The target is a DUF6881 domain-containing protein from Flavobacterium, possibly a single domain of it.

Target sequence: MKYYKINWTHEFIEEPFLVFIEINENGFEEKKIEFYKDSVIKIASNDFERETFLNPDKFYIEDYNYQSYKERISAVEISKIYFNMEWEKAIHMQCTNMPL

Starting nanobody binder, numbered sequentially along the chain: QVQLVESGGGLVQAGGSLRLSCAASGFTSGIRDMHWYRQAPGKEREWVAAIELGSGSRHYADSVKGRFTISRDNAKNTVYLQMNSLKPEDTAVYYCNVMQYERGGLIKNYWGQGTQVTVSA

Folding the sequences together gives this model.
Amino acid sequence: MKYYKINWTHEFIEEPFLVFIEINENGFEEKKIEFYKDSVIKIASNDFERETFLNPDKFYIEDYNYQSYKERISAVEISKIYFNMEWEKAIHMQCTNMPL
Amino acid sequence: QVQLVESGGGLVQAGGSLRLSCAASGFTSGIRDMHWYRQAPGKEREWVAAIELGSGSRHYADSVKGRFTISRDNAKNTVYLQMNSLKPEDTAVYYCNVMQYERGGLIKNYWGQGTQVTVSA
């Protein structure tokens, strides 16, 4: 498993500005946390998809180093511990509204 | 199959001009923006110019403003970079790029093979 923090600087309203992602050894998404403006958080895992989806395509870290006139994307590898702390926080914040 | 094909690179003296072309094919979704990047040996890839295919708005890096012009041919899905007043520091491999993103945060970058531009003093 590898873990990444993705920063996405842009002026779009409907796209996340921060993403935390767990990637398996085959390069596919296992867990994802997306942060949006106005404190909206969306999460997905193999067990559930809430307002976002695990992408079925392979993740390539080189696609997440990009800068143009309208956006900048950077990704850094993070520890499992750091990712799990963010995941537990996101799950806890969703508990009051989580359907079963 | 998605393809971006650059052409028009070469060797030119300082003060000279070149015109690069990028032909795009195989995109099933509409292309919103097309970009030019460049990379000199031992340096990071640098954004150069972009055109928004819907609006026609054009954008340039400060280092090339007033010297480079991006344009398009609506009939051919082709974008051009006219490079005037070339300097030795413009020496690089020039890449055409399309970046697409989907709901759920997946980003896909498409790059051409690159075309070498060499500007001699």
């Amino acid at each position: 498993m590898k873990y990444y923090k993705i920063n996405w600087t842009h002026e779009f309203i409907e796209e996340p500005f921060l993403v935390f992602i767990e990637i398996n050894e085959n390069g596919f998404e296992e867990k994802k946390i997306e942060f949006y403006k106005d404190s909206v958080i969306k999460i997905a895992s193999n067990d559930f998809e809430r307002e976002t989806f695990l992408n079925p395509d392979k993740f390539y870290i080189e696609d997440y180093n990009y800068q143009s006139y309208k956006e900048r994307i950077s990704a850094v590898e993070i520890s499992k511990i750091y990712f799990n702390m963010e995941w537990e926080k996101a799950i806890h914040m969703q508990c009051t509204n989580m359907p079963l | 199959q998605v393809q971006l094909v650059e052409s028009g690179g070469g060797l030119v003296q300082a003060g000279g001009s070149l015109r690069l072309s990028c032909a795009a094919s195989g995109f099933t979704s509409g292309i919103r923006d097309m970009h030019w990047y460049r990379q000199a040996p031992g340096k990071e890839r640098e954004w150069v110019a972009a055109i928004e295919l819907g609006s026609g708005s054009r954008h340039y890096a400060d280092s090339v403003k007033g010297r480079f012009t991006i344009s398009r041919d609506n009939a051919k899905n082709t974008v051009y970079l006219q490079m005037n007043s070339l300097k030795p520091e413009d020496t690089a491999v020039y890449y055409c790029n399309v970046m697409q993103y989907e709901r759920g945060g997946l980003i896909k970058n498409y790059w051409g093979q690159g075309t070498q531009v060499t500007v001699s003093a």

All structures and binding outcomes here come from computation, and none has been measured.

## Candidate 1: M99L+N109F

In the binder's CDR3, M99 rests against target Y66, while N109 touches the same tyrosine and hydrogen-bonds to the backbone of target D63. Bearing M99L+N109F, the binder is predicted to bind much more strongly than the starting design, and this becomes the working design.

L99 keeps the Y66 contact, and F109 lies against target D63, Y64, Y66 and I73, although binder I107 lets go of Y64. Covering this largely hydrophobic patch plausibly outweighs the lost hydrogen bond, but the two mutations share the credit.

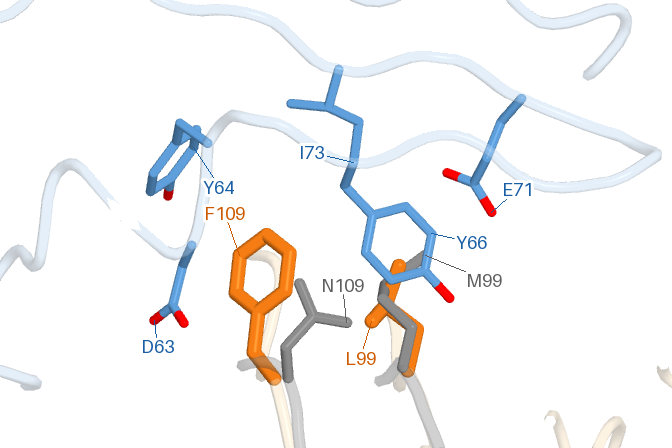
M99L+N109F near target D63, Y64, Y66 and I73, with old side chains in gray, new ones in orange and target residues in blue. In every panel, a dashed line is a polar contact in that particular model; the text follows the consensus of the predictions, so the two can differ.

## Candidate 2: H35N+E52K

Binder H35 in CDR1 and E52 in CDR2 both lean on target Y69. For the complex, H35N+E52K is predicted to reduce affinity sharply, so the working design stays.

No reliable binding arrangement emerges. Asparagine offers Y69 less surface, and lysine may bring positive charge too near target K70, but both explanations are conjecture.

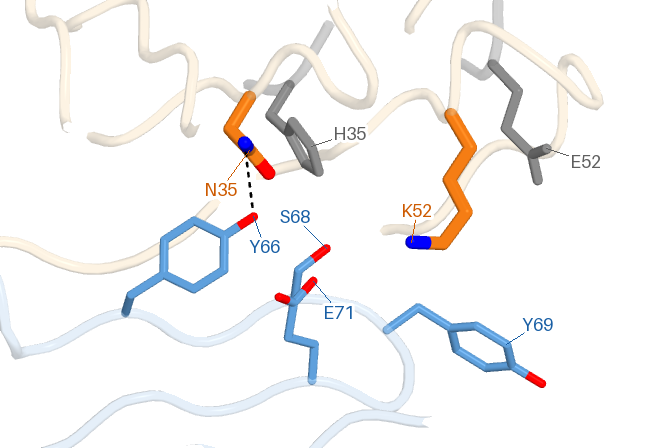
H35N+E52K with target Y66, S68, Y69 and E71.

## Candidate 3: L106T+F109V

Both positions lie in CDR3, where L106 touches target N55 and F109 covers the patch around target Y64, Y66 and I73. With L106T+F109V, the binder likely ranks far below the working design.

The model cannot place this binder with confidence. Both replacements are smaller and branch close to the backbone, so they may fail to reach the surfaces their predecessors cover.

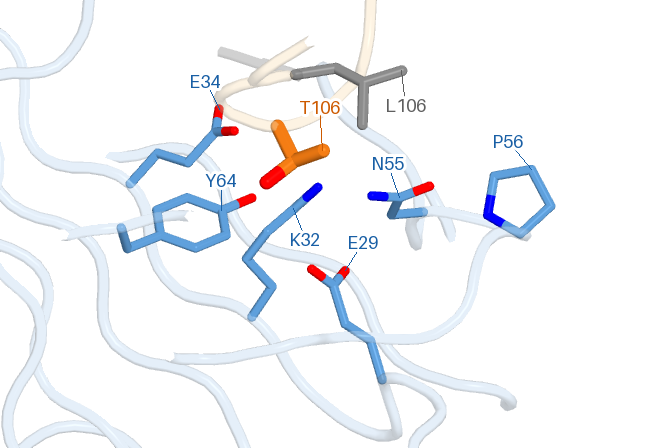
L106T with target K32, E34, N55 and Y64.

## Candidate 4: N97F+L106K

In CDR3, N97 both contacts and hydrogen-bonds to target Y66, and L106 sits against target N55. Bearing these substitutions, the binder is expected to bind much less strongly, and neither is kept.

Its position on the target is again uncertain. Phenylalanine cannot supply the hydrogen bond and may crowd Y66, while lysine puts a charge in place of a hydrophobic group. Either could be responsible.

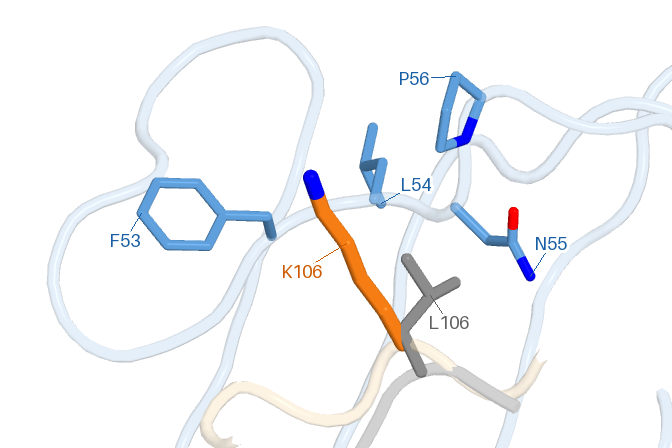
L106K with target F53, L54, N55 and P56.

## Candidate 5: A50M+R103V

A50 in CDR2 sits against target Y69, and R103 in CDR3 lies on target F53. The A50M+R103V variant brings a large drop in modelled affinity and is set aside.

M50 reaches both Y69 and target K70, while V103 only grazes F53. Meanwhile, binder D33 loses its hydrogen bond to Y69 and binder H35 loses its contact with that ring. The longer methionine may displace its neighbors, though its effect cannot be separated from the valine's.

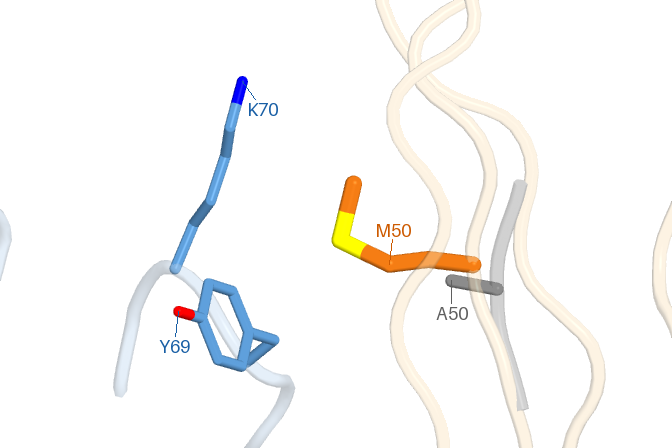
A50M with target Y69 and K70.

## Candidate 6: F109W

The binder's F109 fits against target D63, Y64, Y66 and I73. With F109W, the binder likely falls far behind the working design.

No dependable complex is predicted, and here a single mutation is responsible. Tryptophan is also aromatic, but its larger ring system probably exceeds the space available. Side chains of the same chemical class need not be interchangeable in a closely fitted site.

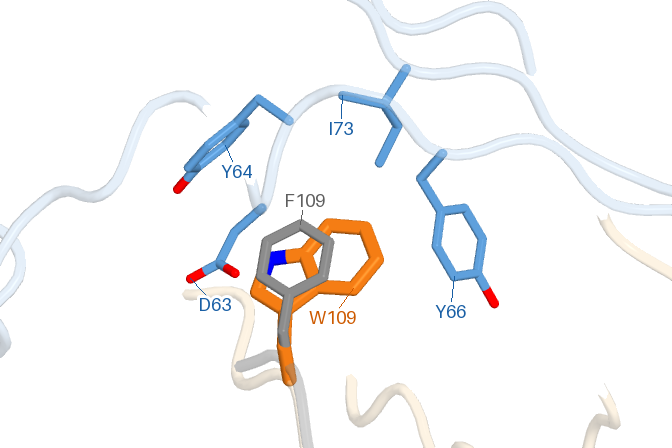
F109W with target D63, Y64, Y66 and I73.

## Candidate 7: R32E+R103G

R32 in CDR1 has no consistent partner on the target, and R103 in CDR3 rests on target F53. Bearing R32E+R103G, the binder is predicted to bind more strongly, and both mutations enter the working design.

E32 forms a salt bridge with target K70, joining binder D33. G103 only brushes target E15 and F53. The charge pairing is an appealing explanation, and glycine may also let the loop turn more easily, but the pair does not reveal which matters.

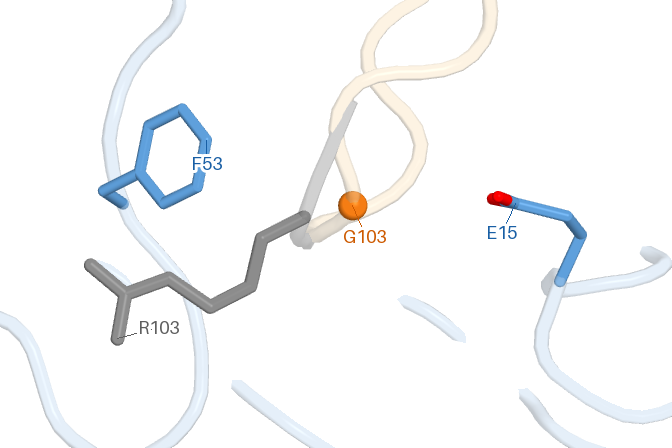
R103G with target E15 and F53.

## Candidate 8: I107P

I107 in CDR3 lies against target W8. For the binder in complex with the target, I107P is computed to enhance affinity, and it joins the working design.

P107 contacts both W8 and target I73. The surrounding loop shifts its contacts too: the backbone of G103 now hydrogen-bonds to target E15, and G104 gives up its bonds to target K32 and T52. Proline restricts the backbone, so it may hold CDR3 in a suitable shape while presenting a nonpolar ring to nonpolar partners.

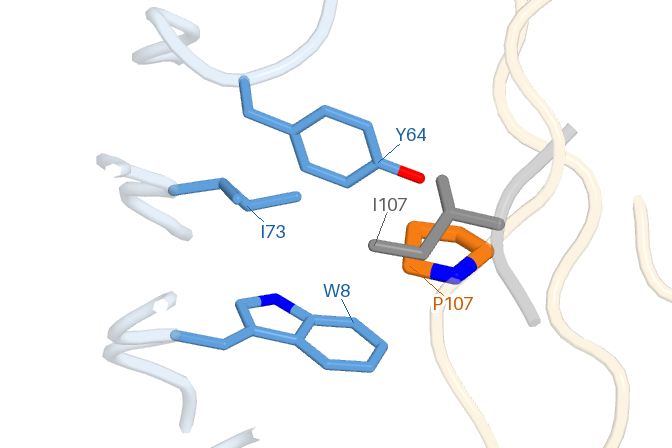
I107P with target W8, Y64 and I73.

## Candidate 9: D33E+P107N

D33 in CDR1 touches and hydrogen-bonds to target Y69 and forms a salt bridge with target K70. P107 in CDR3 covers target W8 and I73. With D33E+P107N, the binder likely ranks well below the working design.

The prediction yields no trustworthy placement. Glutamate keeps the charge but may overshoot its partners, while asparagine replaces a rigid hydrophobic residue with a more flexible polar one.

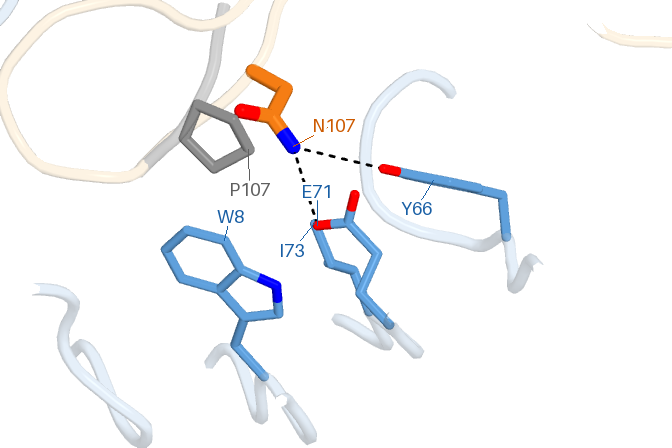
P107N with target W8, Y66, E71 and I73.

## Candidate 10: L99H+G104K

Within CDR3, L99 contacts target Y66, and the backbone of G104 hydrogen-bonds to target E15. Bearing L99H+G104K, the binder is predicted to bind far more weakly, leaving the working design unchanged.

H99 still touches Y66, but K104 lies on target F53 without the E15 bond. Binder Y37 loses its hydrogen bond to Y66, and binder E32 its salt bridge to target K70. Such scattered losses suggest that the whole binder sits differently, perhaps because histidine disturbs the packing or lysine reshapes the loop.

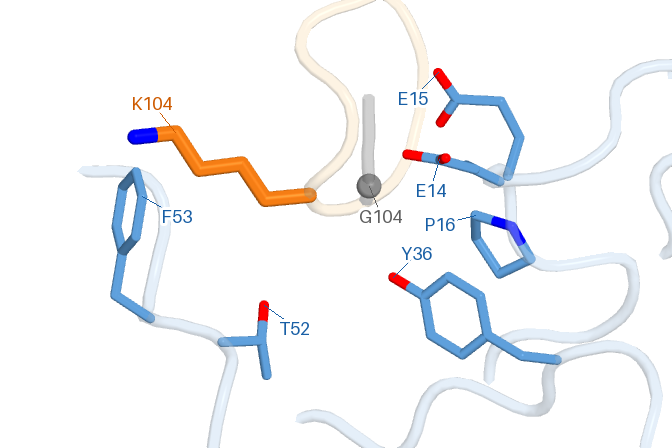
G104K with target E15, Y36, T52 and F53.

## Candidate 11: G105S+F109L

G105 in CDR3 hydrogen-bonds through its backbone to target Y36, and F109 spans target D63, Y64, Y66 and I73. G105S+F109L is an affinity-reducing change in the model and is not carried forward.

S105 keeps the backbone bond and adds hydrogen bonds to target K32 and E34. L109 retains D63 and Y66 but misses Y64 and I73, and binder R45 loses its bond to the backbone of target N65. The new polar contacts apparently do not make up for the reduced packing.

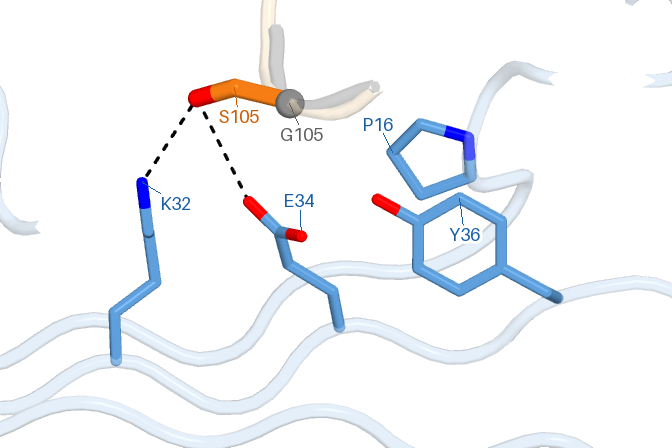
G105S with target P16, K32, E34 and Y36.

## Candidate 12: G103R+F109L

The backbone of binder G103 bonds to target E15, while F109 covers the patch that includes target Y64 and I73. With G103R+F109L, the binder likely ranks below the working design.

R103 makes only glancing contact with E15, despite their opposite charges. L109 again misses Y64 and I73, and binder R45 again releases target N65. The same losses with a different partner mutation suggest that leucine is too small here, although F109L is never tested alone.

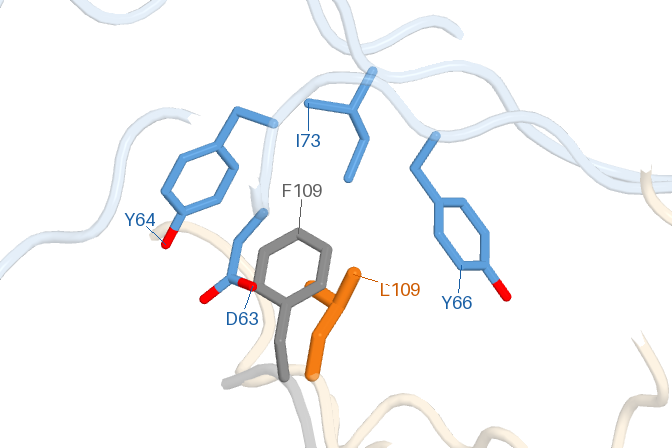
F109L with target D63, Y64, Y66 and I73.

## Candidate 13: E32R+G105S

E32 in CDR1 pairs with target K70, and the G105 backbone in CDR3 bonds to target Y36. Bearing E32R+G105S, the binder has essentially unchanged predicted binding strength, and the working design stands.

R32 finds another salt bridge, with target E14. S105 keeps the Y36 bond and adds bonds to target E34 and T52, while binder Y101 loses contact with K70. Unless the two effects cancel, position 32 tolerates either charge, and serine is unlikely to explain the decline in candidate 11.

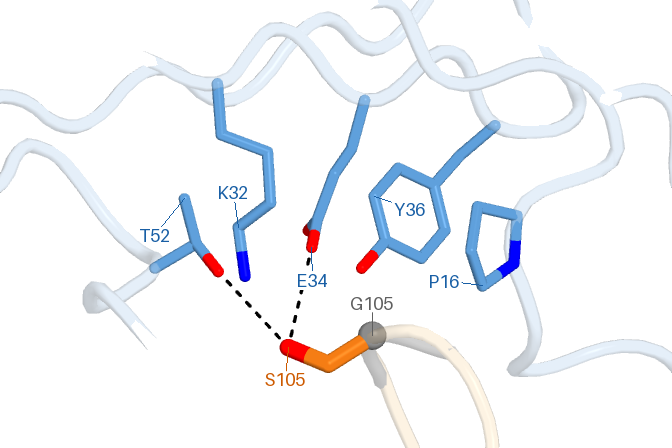
G105S with target E34, Y36 and T52.

## Candidate 14: G103Q

Binder G103 contacts target E15 through a backbone hydrogen bond. For the complex, G103Q is predicted to be affinity-neutral, so glycine stays.

Q103 merely skims target E14 and E15. Losing the backbone bond at no evident cost suggests that this position contributes little directly and does not require glycine's flexibility.

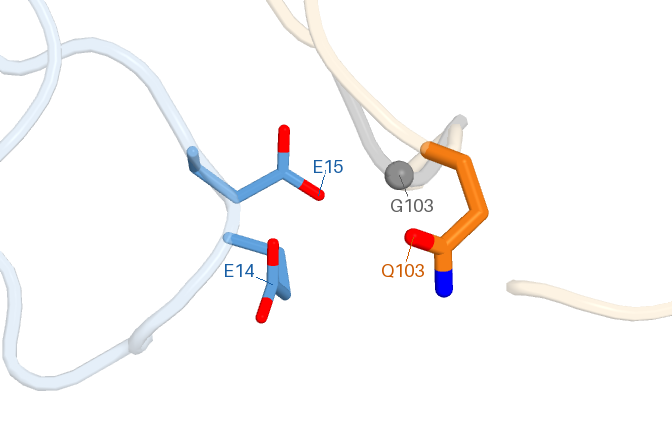
G103Q with target E14 and E15.

## Candidate 15: G103R+P107D

In CDR3, G103 bonds to target E15, and P107 nestles against target W8 and I73. With G103R+P107D, the binder likely ranks far beneath the working design.

The model finds no convincing way to seat it. Aspartate is the likelier cause, since arginine at 103 appears in other well-defined complexes and a charge is costly to bury against hydrophobic residues. Candidate 9 also puts a polar residue at 107 and fares similarly, though neither isolates the change.

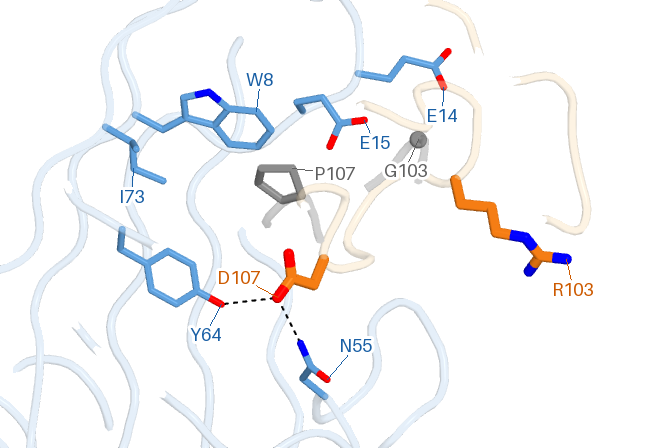
G103R+P107D with target W8, E14, E15 and I73.

## Candidate 16: H59M

H59 in CDR2 leans on target Y69. Bearing H59M, the binder is expected to bind about as strongly as before, and histidine is retained.

M59 takes over the contact, although binder D33 and E52 no longer pack against the ring. Position 59 seems to supply general surface for Y69, which either side chain can provide.

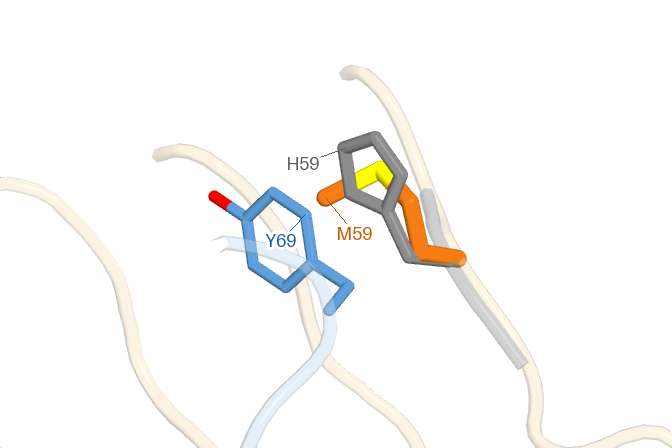
H59M with target Y69.

## Candidate 17: E32D+D33L

These CDR1 neighbors both form salt bridges with target K70, and D33 also touches and hydrogen-bonds to target Y69. The E32D+D33L variant lowers computed affinity and is not adopted.

D32 has no lasting contact, and L33 keeps only the packing on Y69. Binder H35 also slips off Y69, and binder Y101 off K70. With no salt bridge left to K70 and the D33 hydrogen bond gone, this edge of the interface is probably less well anchored.

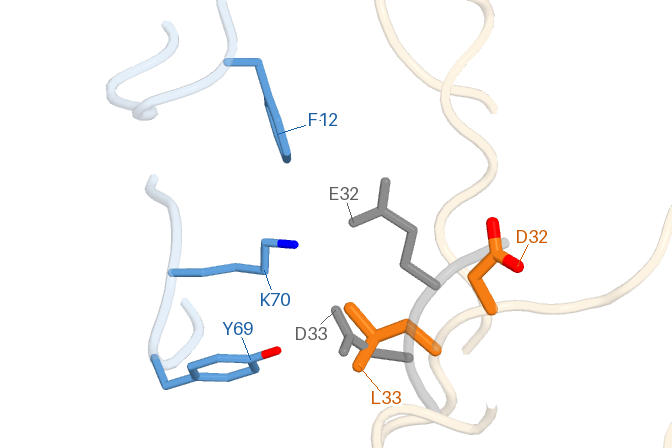
E32D+D33L with target F12, Y69 and K70.

## Candidate 18: E32D+E52V

E32 in CDR1 pairs with target K70, while E52 in CDR2 contacts and hydrogen-bonds to target Y69. With E32D+E52V, the binder likely ranks alongside the working design, which is kept.

This time D32 reaches K70, and V52 makes only faint contact with Y69. The E52 hydrogen bond therefore looks dispensable. Because aspartate at 32 is tolerated here, D33L becomes the stronger suspect in candidate 17.

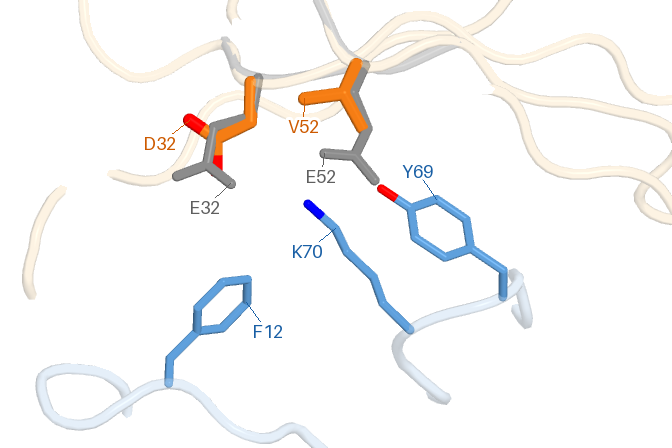
E32D+E52V with target F12, Y69 and K70.

## The final design and the target's preferences

The best design overall is candidate 8, which carries R32E+M99L+R103G+I107P+N109F. It has a confidently modelled interface and is predicted to bind much more strongly than the starting nanobody.

Final sequence: QVQLVESGGGLVQAGGSLRLSCAASGFTSGIEDMHWYRQAPGKEREWVAAIELGSGSRHYADSVKGRFTISRDNAKNTVYLQMNSLKPEDTAVYYCNVLQYEGGGLPKFYWGQGTQVTVSA

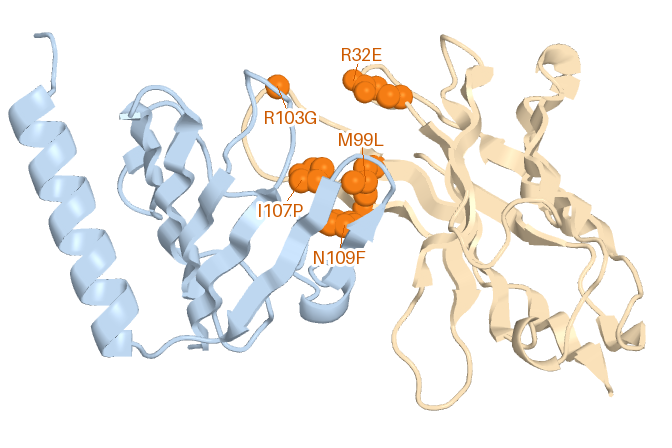
The whole final complex, with the target in pale blue, the binder in pale orange and side chains that differ from the start as orange spheres.

The predictions favor a close hydrophobic fit between CDR3 and the target. Binder position 109 does best with phenylalanine, which spans target Y64, Y66 and I73. Tryptophan appears too large, and designs with leucine or valine fall behind. Position 107 favors proline against target W8 and I73, and the final L106 lies on target I6, V19 and Y64. Polar or charged replacements at 106 and 107 appear only in much poorer designs, always alongside another mutation.

Two target tyrosines organize much of the rest. Y66 receives hydrogen bonds from binder Y37 and N97 and packing from L99, while Y69 is surrounded by binder D33, H35, W47, A50, E52 and H59. Here the predictions favor keeping a short acid at 33 to engage Y69 and target K70, along with histidine at 35 and a small residue at 50. Extra bulk at 50 or 97, and lysine at 52 or 104, are best treated with caution, although that evidence also comes from paired mutations.

Binder positions 32, 59, 103 and 105 appear more forgiving, as does a neutral residue at 52. Extra hydrogen bonds from position 105 bring no net predicted gain, so the priority is to preserve the fit around the target's aromatic residues.